# Replacing residues in a nanobody against FadD13

The target is a segment of FadD13, a long-chain-fatty-acid–CoA ligase from Actinomycetes. The site spans strands, neighboring loops and a helix near the chain's end.

Target sequence: MRIAGRIKDLVVRGGENISPREIEELLHTHPDIVDGHVIGVPDAKYGEELMAVVKLRNDAPELTIERLREYCMGRIARFKIPRYLWIVDEFPMTVTGKVRKVEMRQQALEYLRGQQ

Starting nanobody: EVQLVESGGGLVQPGGSLRLSCAASRFRFILATMYWVRQAPGKGLEWVSEIGSFGNTTKYPDSVKGRFTISRDNAKNTLYLQMNSLRPEDTAVYYCAAKIPLIQGGGGPPSRIYRGQGTLVTVSS

Backbone model:
Amino acid sequence: MRIAGRIKDLVVRGGENISPREIEELLHTHPDIVDGHVIGVPDAKYGEELMAVVKLRNDAPELTIERLREYCMGRIARFKIPRYLWIVDEFPMTVTGKVRKVEMRQQALEYLRGQQ
Amino acid sequence: EVQLVESGGGLVQPGGSLRLSCAASRFRFILATMYWVRQAPGKGLEWVSEIGSFGNTTKYPDSVKGRFTISRDNAKNTLYLQMNSLRPEDTAVYYCAAKIPLIQGGGGPPSRIYRGQGTLVTVSS
């Protein structure tokens, strides 16, 4: 059997298929966020959890995970609200200018494992 | 714990060049914003250069812009500072520094800045 080349960007959290794009579109409505990307990271309870990886504008006030959750509340379903927030100064990019989510996920995983 | 070890310092004549290295270990180097800072004799710390975690953004104060170049090799966990057209006022102990990010929601320690032990650069005739 040949796989037809489907590429899923979905995050599966507690059996729920979550599209990063839906959350990313919401993040881009935030006045302080220049760019945001959502990745799934492994989680013992839910299989995967959601992480927001966000670049703020240079003069933005501090954005905490609590403030991000407040912004998301009532705008997306609660199970789609990111658990983790990673503020970055830049994203890893391909030569064509696309964000390398695999690299961000690898770094996030190493960070979270280092907490043990 | 975080370990930063600088090397490459020494005595050099004005107009000369040196390349400093900083070997980093015991943290995820690729996540850190990296810095060079220096301390001239009898003076406070002065930042000298900054490079973003993926190497895409570099920053310099006017005092060294055009003469110093920061770079990093994330595969080797190594930070560099190429210093050209050195002047006597560049004489200082040069320190590598790292700002370790916090991924919020993960229960990790707060963001901290770590500094190495330094390497002496003397620019003199």

Numbering is sequential along each chain, without an antibody scheme. The nanobody's three binding loops share the site: CDR1 lies against target W86 and Q107, CDR2 surrounds target E90, and CDR3 reaches target L85 and Y111. All structures and outcomes here are computed, and none has been checked by experiment.

Each candidate is made from the best design so far, the parent. Replacements always refer to the nanobody.

## S53→R + I103→F

S53 grazes target D89 and E90, while I103 nestles among target M51, Y84, W86, A108 and Y111. Does this pair compromise predicted binding?

Result: Yes, severely. No reliable pose emerges. Either larger side chain could crowd the interface.

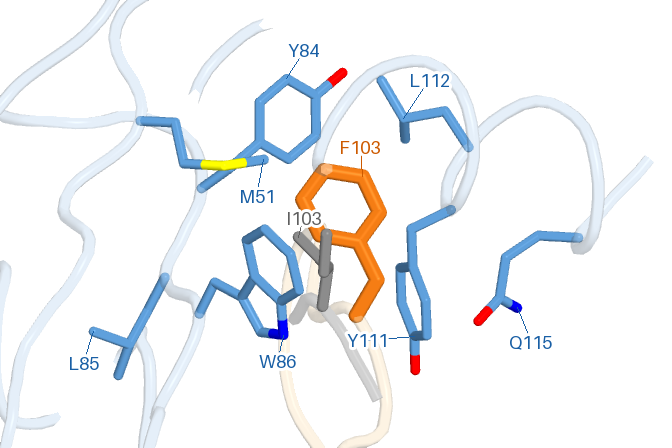
I103→F near target W86 and Y111, with the old side chain gray, the new one orange and target residues blue. Each close-up shows one of several predicted models, with close polar atoms joined by dashes; the discussion ignores those that don't recur across predictions.

## F54→Q

In CDR2, F54 rests against target E90, F91, P92 and Q107, and its backbone hydrogen-bonds to E90. Does glutamine improve predicted binding, or is it a liability?

Result: It improves predicted binding and is carried forward. Q54 keeps only the E90 contacts, but binder S53 gains backbone hydrogen bonds to target D89 and E90. Binder L102 meets target Y111 as binder L31 leaves it. A flexible, polar residue may let CDR2 settle better against this acidic loop.

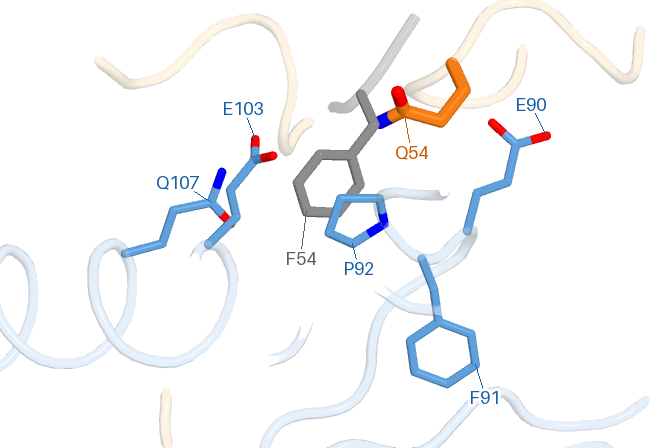
F54→Q beside target E90, F91, P92 and Q107.

## I103→M

I103 occupies the hydrophobic pocket around target W86 and Y111, now also touching L112. How does the methionine candidate stack up against the parent on modelled binding?

Result: Far behind it, with no dependable pose. Methionine is also hydrophobic, so the pocket probably needs isoleucine's compact, branched shape.

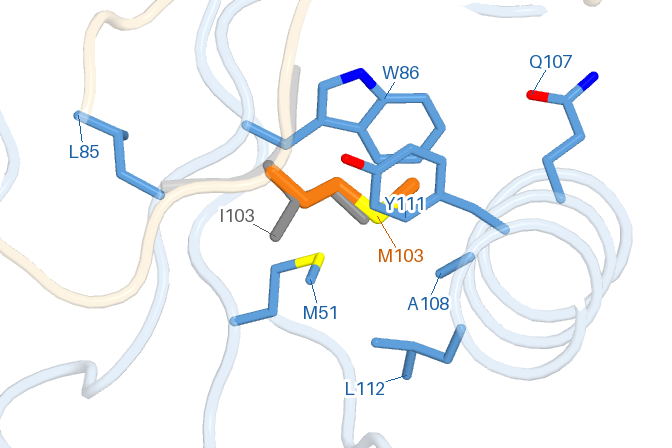
I103→M among target M51, W86, A108 and Y111.

## N56→S

In this parent, N56 of CDR2 only brushes target E90. Does serine compromise predicted binding?

Result: No, it roughly matches the parent, which stays. S56 hydrogen-bonds to target E90, perhaps adding little because that residue already has several partners.

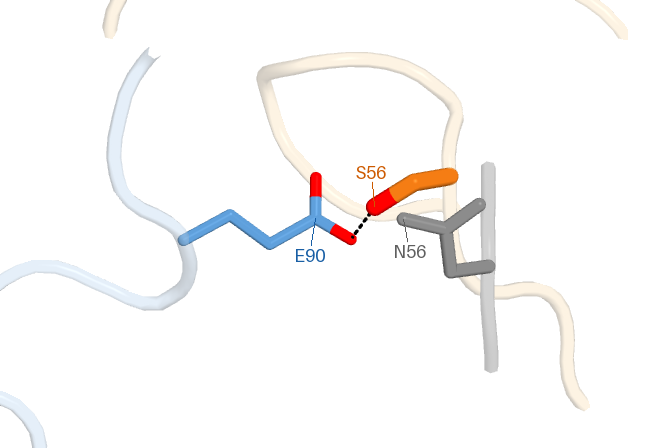
N56→S next to target E90.

## G105→Y

G105 in CDR3 makes a backbone hydrogen bond to target R83. Does tyrosine improve modelled binding, or is it a liability?

Result: Neither; it's about neutral, and glycine stays. Y105 keeps that bond, adds one to target R69, and leans on R83 and Y84. Lost glycine flexibility may offset the added contact.

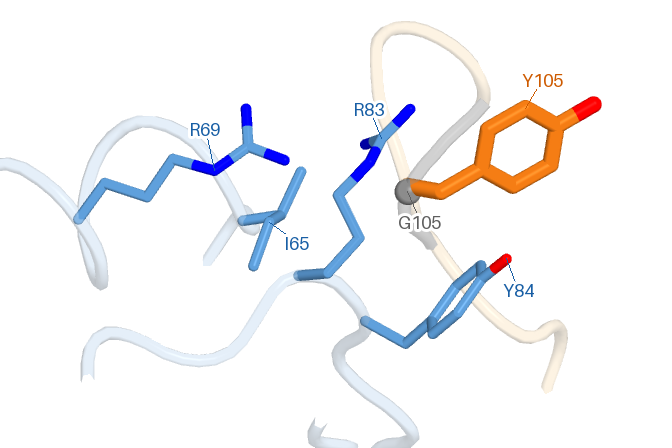
G105→Y with target R69, R83 and Y84.

## L31→K + G106→P

L31 in CDR1 lies against target W86 and Q107, and G106 in CDR3 skims target R83. How does this candidate compare with the parent on predicted binding?

Result: Far behind it, without a convincing pose. Lysine may bury a charge, or proline may distort CDR3; this pair cannot separate the two effects.

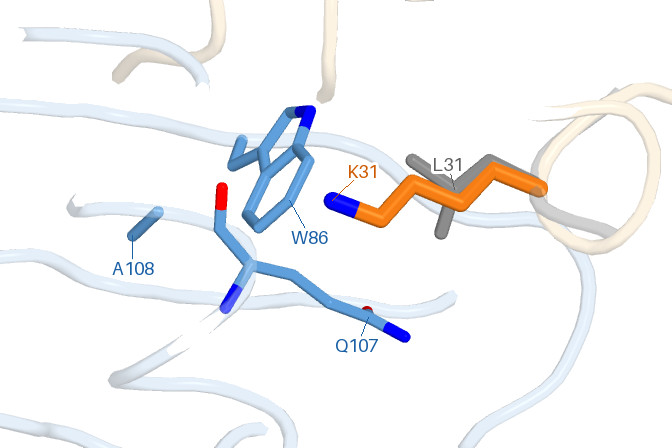
L31→K laid onto the parent's pose, near target W86, Q107 and A108.

## A32→H

A32 in CDR1 has no consistent contact with the target. Does histidine compromise computed binding?

Result: Yes, it does. H32 only grazes target D89, while binder S53 loses its bonds to D89 and binder L31 leaves target W86. CDR3 gains contacts with target Q115, but the bulky ring seems to displace more useful ones.

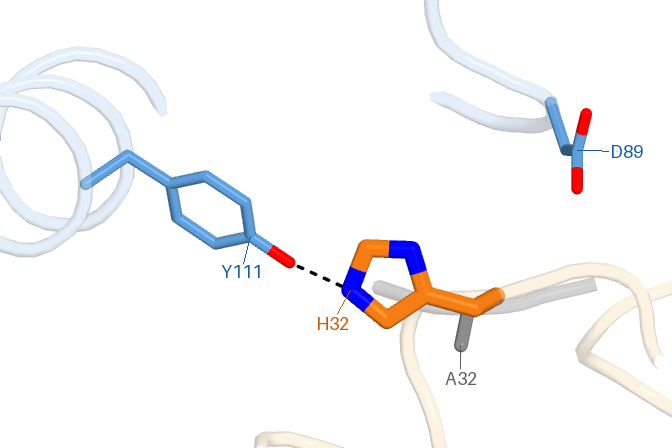
A32→H with target D89 and Y111.

## L31→K + K59→T

L31 contacts target W86 and Q107, while K59 in CDR2 scarcely reaches target N58. Does the pair improve predicted binding, or is it a liability?

Result: It's a major liability, and the pose becomes uncertain. Both candidates containing K31 fare badly, suggesting that charge beside target W86 is unwelcome, though neither isolates it.

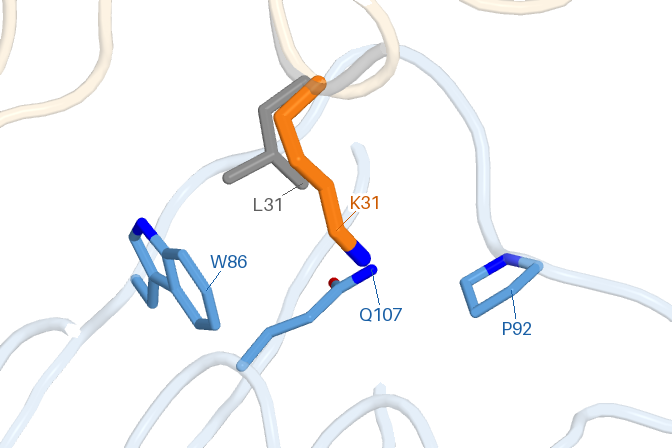
L31→K overlaid on the parent's pose, with target W86, P92 and Q107.

## I103→W

Besides filling its pocket, I103 hydrogen-bonds through its backbone to target Y111. How does tryptophan stack up on modelled binding?

Result: Far behind the parent. The nanobody cannot be placed reliably, plausibly because the double ring is too large for the pocket.

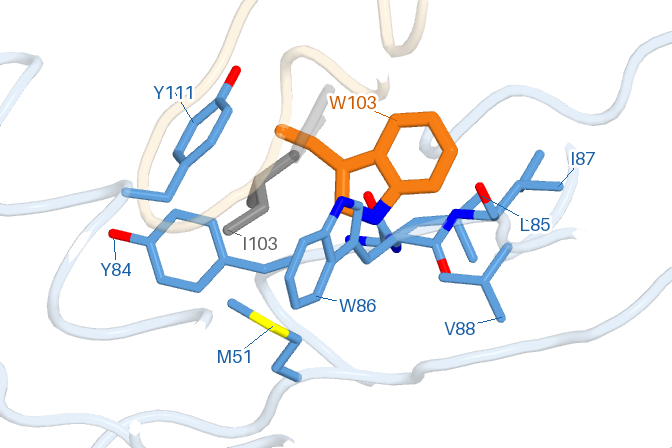
I103→W superimposed on the parent's pose, among target M51, Y84, W86 and Y111.

## Q54→M

Q54 sits against target E90 and bonds to it through the backbone. Does methionine compromise predicted binding?

Result: Yes. M54 keeps both contacts, but binder S53 loses its backbone bond to target E90. In CDR3, I103's backbone bond moves from target Y111 to Q115, and binder P101 gains one to Y111. Since the side chains are similar in size, glutamine's polarity may be what helps seat the loops.

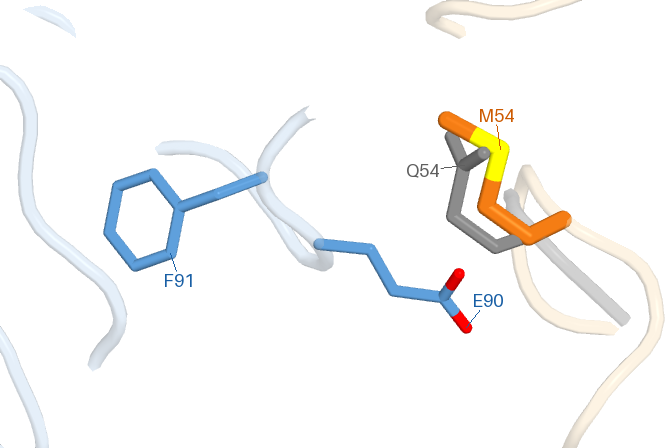
Q54→M beside target E90 and F91.

## S53→G + G105→D

S53 hydrogen-bonds to target D89 and E90, and G105 to target R83. Do these replacements improve computed binding, or are they a liability?

Result: They're a large liability, leaving no trustworthy pose. Glycine removes the hydroxyl that bonds to target D89 and may loosen CDR2, while aspartate adds charge to CDR3. Either could be responsible.

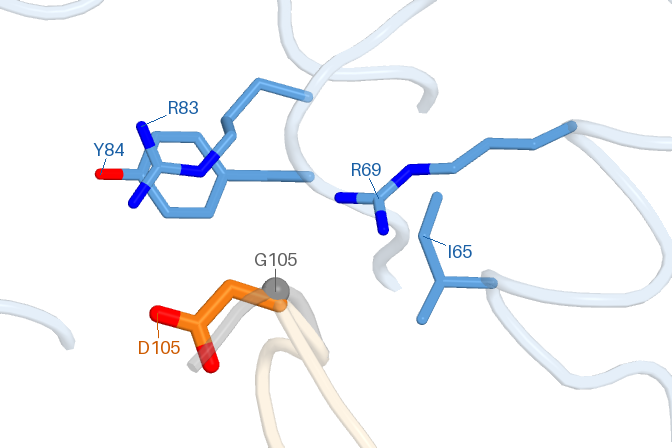
G105→D near target R69, R83 and Y84.

## L31→M

L31 presses against target W86 and Q107. Where does methionine stand against the parent on predicted binding?

Result: Ahead of it, making this the new parent. M31 retains both contacts and also reaches target V88. Its longer, flexible chain probably follows this nonpolar surface more closely.

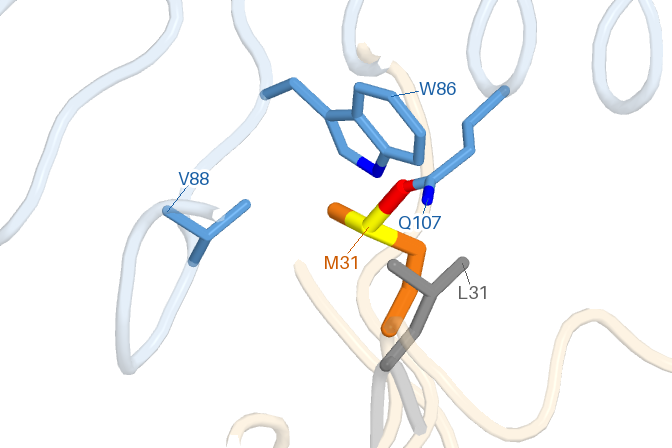
L31→M with target W86, V88 and Q107.

## R28→K

R28 in CDR1 lies along target E110 and forms a salt bridge with it. Does lysine compromise modelled binding?

Result: Yes, so arginine stays. K28 preserves the salt bridge but loses the packing, suggesting that arginine's broad, flat tip contributes more than charge.

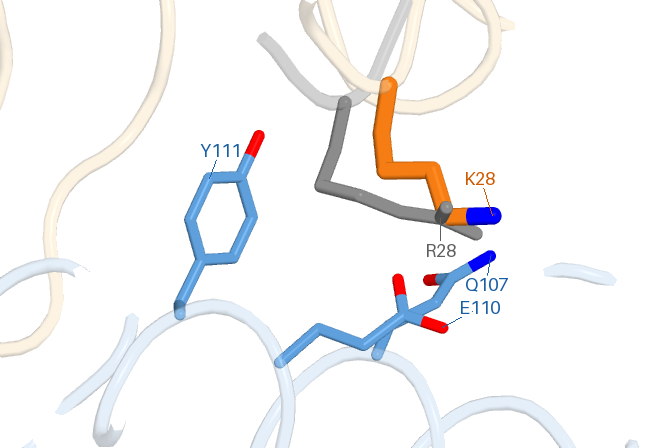
R28→K near target Q107, E110 and Y111.

## T57→S

T57 in CDR2 hydrogen-bonds to target E90 through both backbone and side chain. Does serine improve predicted binding, or is it a liability?

Result: Neither; it's roughly neutral, and threonine stays. S57 makes only glancing contact with target E90, so the contacts don't explain the tie.

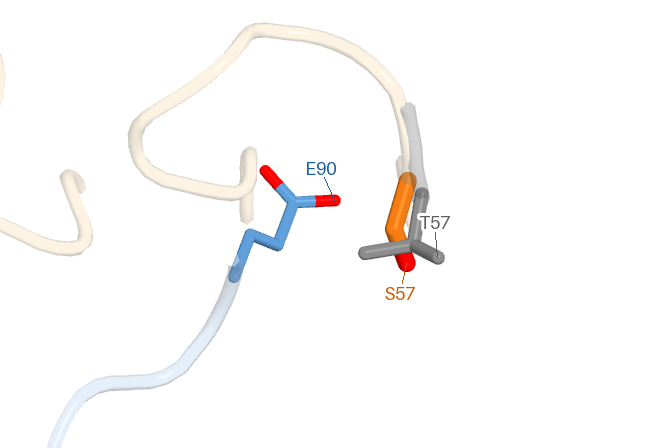
T57→S beside target E90.

## Q54→F

Q54 now touches target E90, F91 and P92. How does restoring phenylalanine stack up on computed binding?

Result: Behind the parent. F54 adds target E103, and binder M31 and N56 gain contacts too. However, binder P101, L102 and I103 lose interactions with target W86, Y111 and L112, respectively. The ring may shift the nanobody at CDR3's expense.

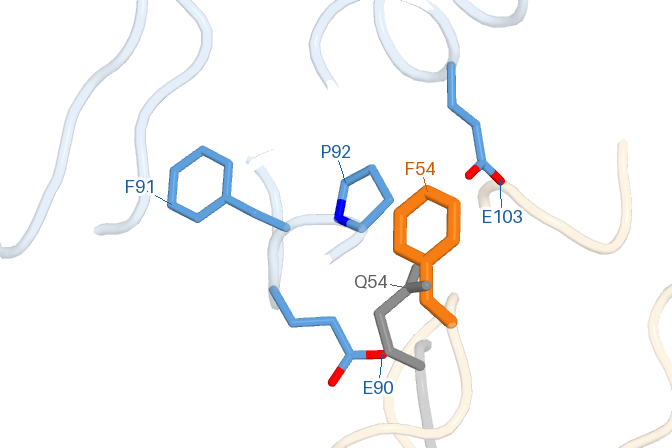
Q54→F with target E90, F91, P92 and E103.

## Q54→L + I103→F

Q54 lies on the target's E90 loop, and I103 sits in the pocket by target W86. Does this pair compromise predicted binding?

Result: Yes, greatly, and no credible pose remains. F103 is the likelier cause given the other results at that position, though leucine may contribute.

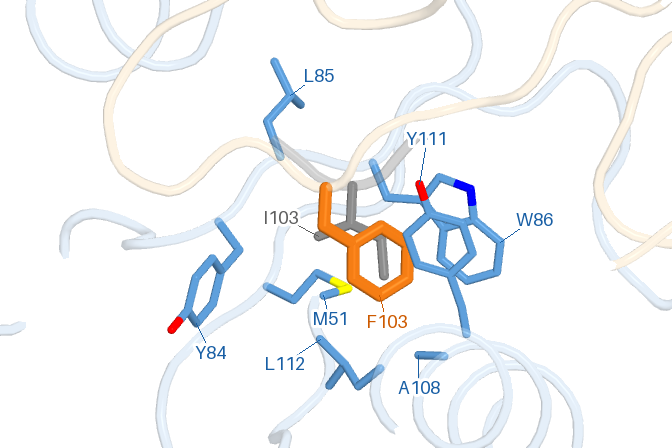
I103→F among target M51, Y84, W86 and Y111.

## P101→A + G106→N

In CDR3, P101 rests on target W86 and makes a backbone hydrogen bond to it. G106 lightly touches target I65, E66 and R83. Does the pair improve modelled binding, or is it a liability?

Result: It greatly improves modelled binding, and both replacements are kept. N106 hydrogen-bonds to target R83, while A101 only brushes target W86, I87 and Y111. Binder R28 and M31 gain packing against target Y111, although binder M31, I103 and G107 lose contacts with target Q107, L112 and E66, respectively. The new bond, a loop relaxed by losing proline, or both could explain the gain.

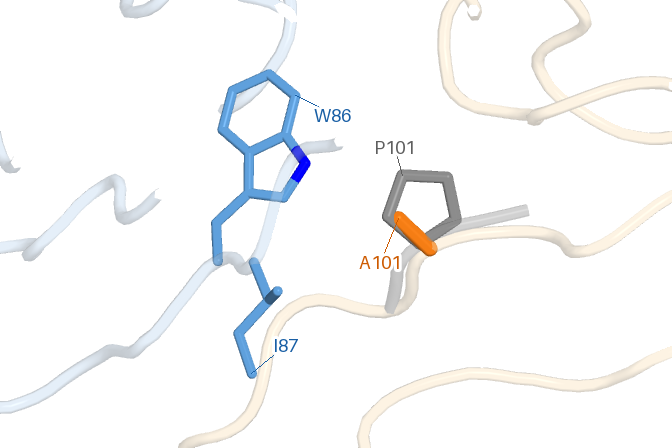
P101→A beside target W86 and I87.

## The design with L31→M + F54→Q + P101→A + G106→N

This last candidate is the best overall. Its interface is confidently modelled, and its predicted binding is far better than the starting nanobody's.

Final sequence: EVQLVESGGGLVQPGGSLRLSCAASRFRFIMATMYWVRQAPGKGLEWVSEIGSQGNTTKYPDSVKGRFTISRDNAKNTLYLQMNSLRPEDTAVYYCAAKIALIQGNGGPPSRIYRGQGTLVTVSS

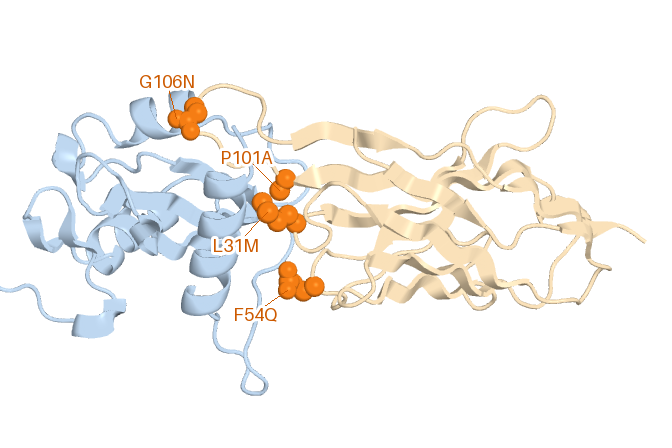
The final complex, with the target pale blue, the nanobody pale orange and side chains that differ from the start as orange spheres.

## What this target wants

In CDR3, the predictions favor isoleucine at 103, in the pocket formed by target M51, Y84, W86, A108 and Y111. Binder Q104, never varied, hydrogen-bonds to the backbone of target L63, I65 and L85. Binder A101 and N106 are favored as a pair.

In CDR1, they favor methionine at 31 against target W86, and arginine at 28 against target E110. In CDR2, they favor a polar network around target D89 and E90, including binder S53 and Q54. Serine at binder position 56 or 57, or tyrosine at 105, makes little difference.

The predictions argue against methionine or aromatic rings at binder position 103, hydrophobic residues at 54, histidine at 32, lysine at 28 and probably lysine at 31. Extra contacts at a replaced residue are a poor guide on their own, because they can come with losses in the other loops.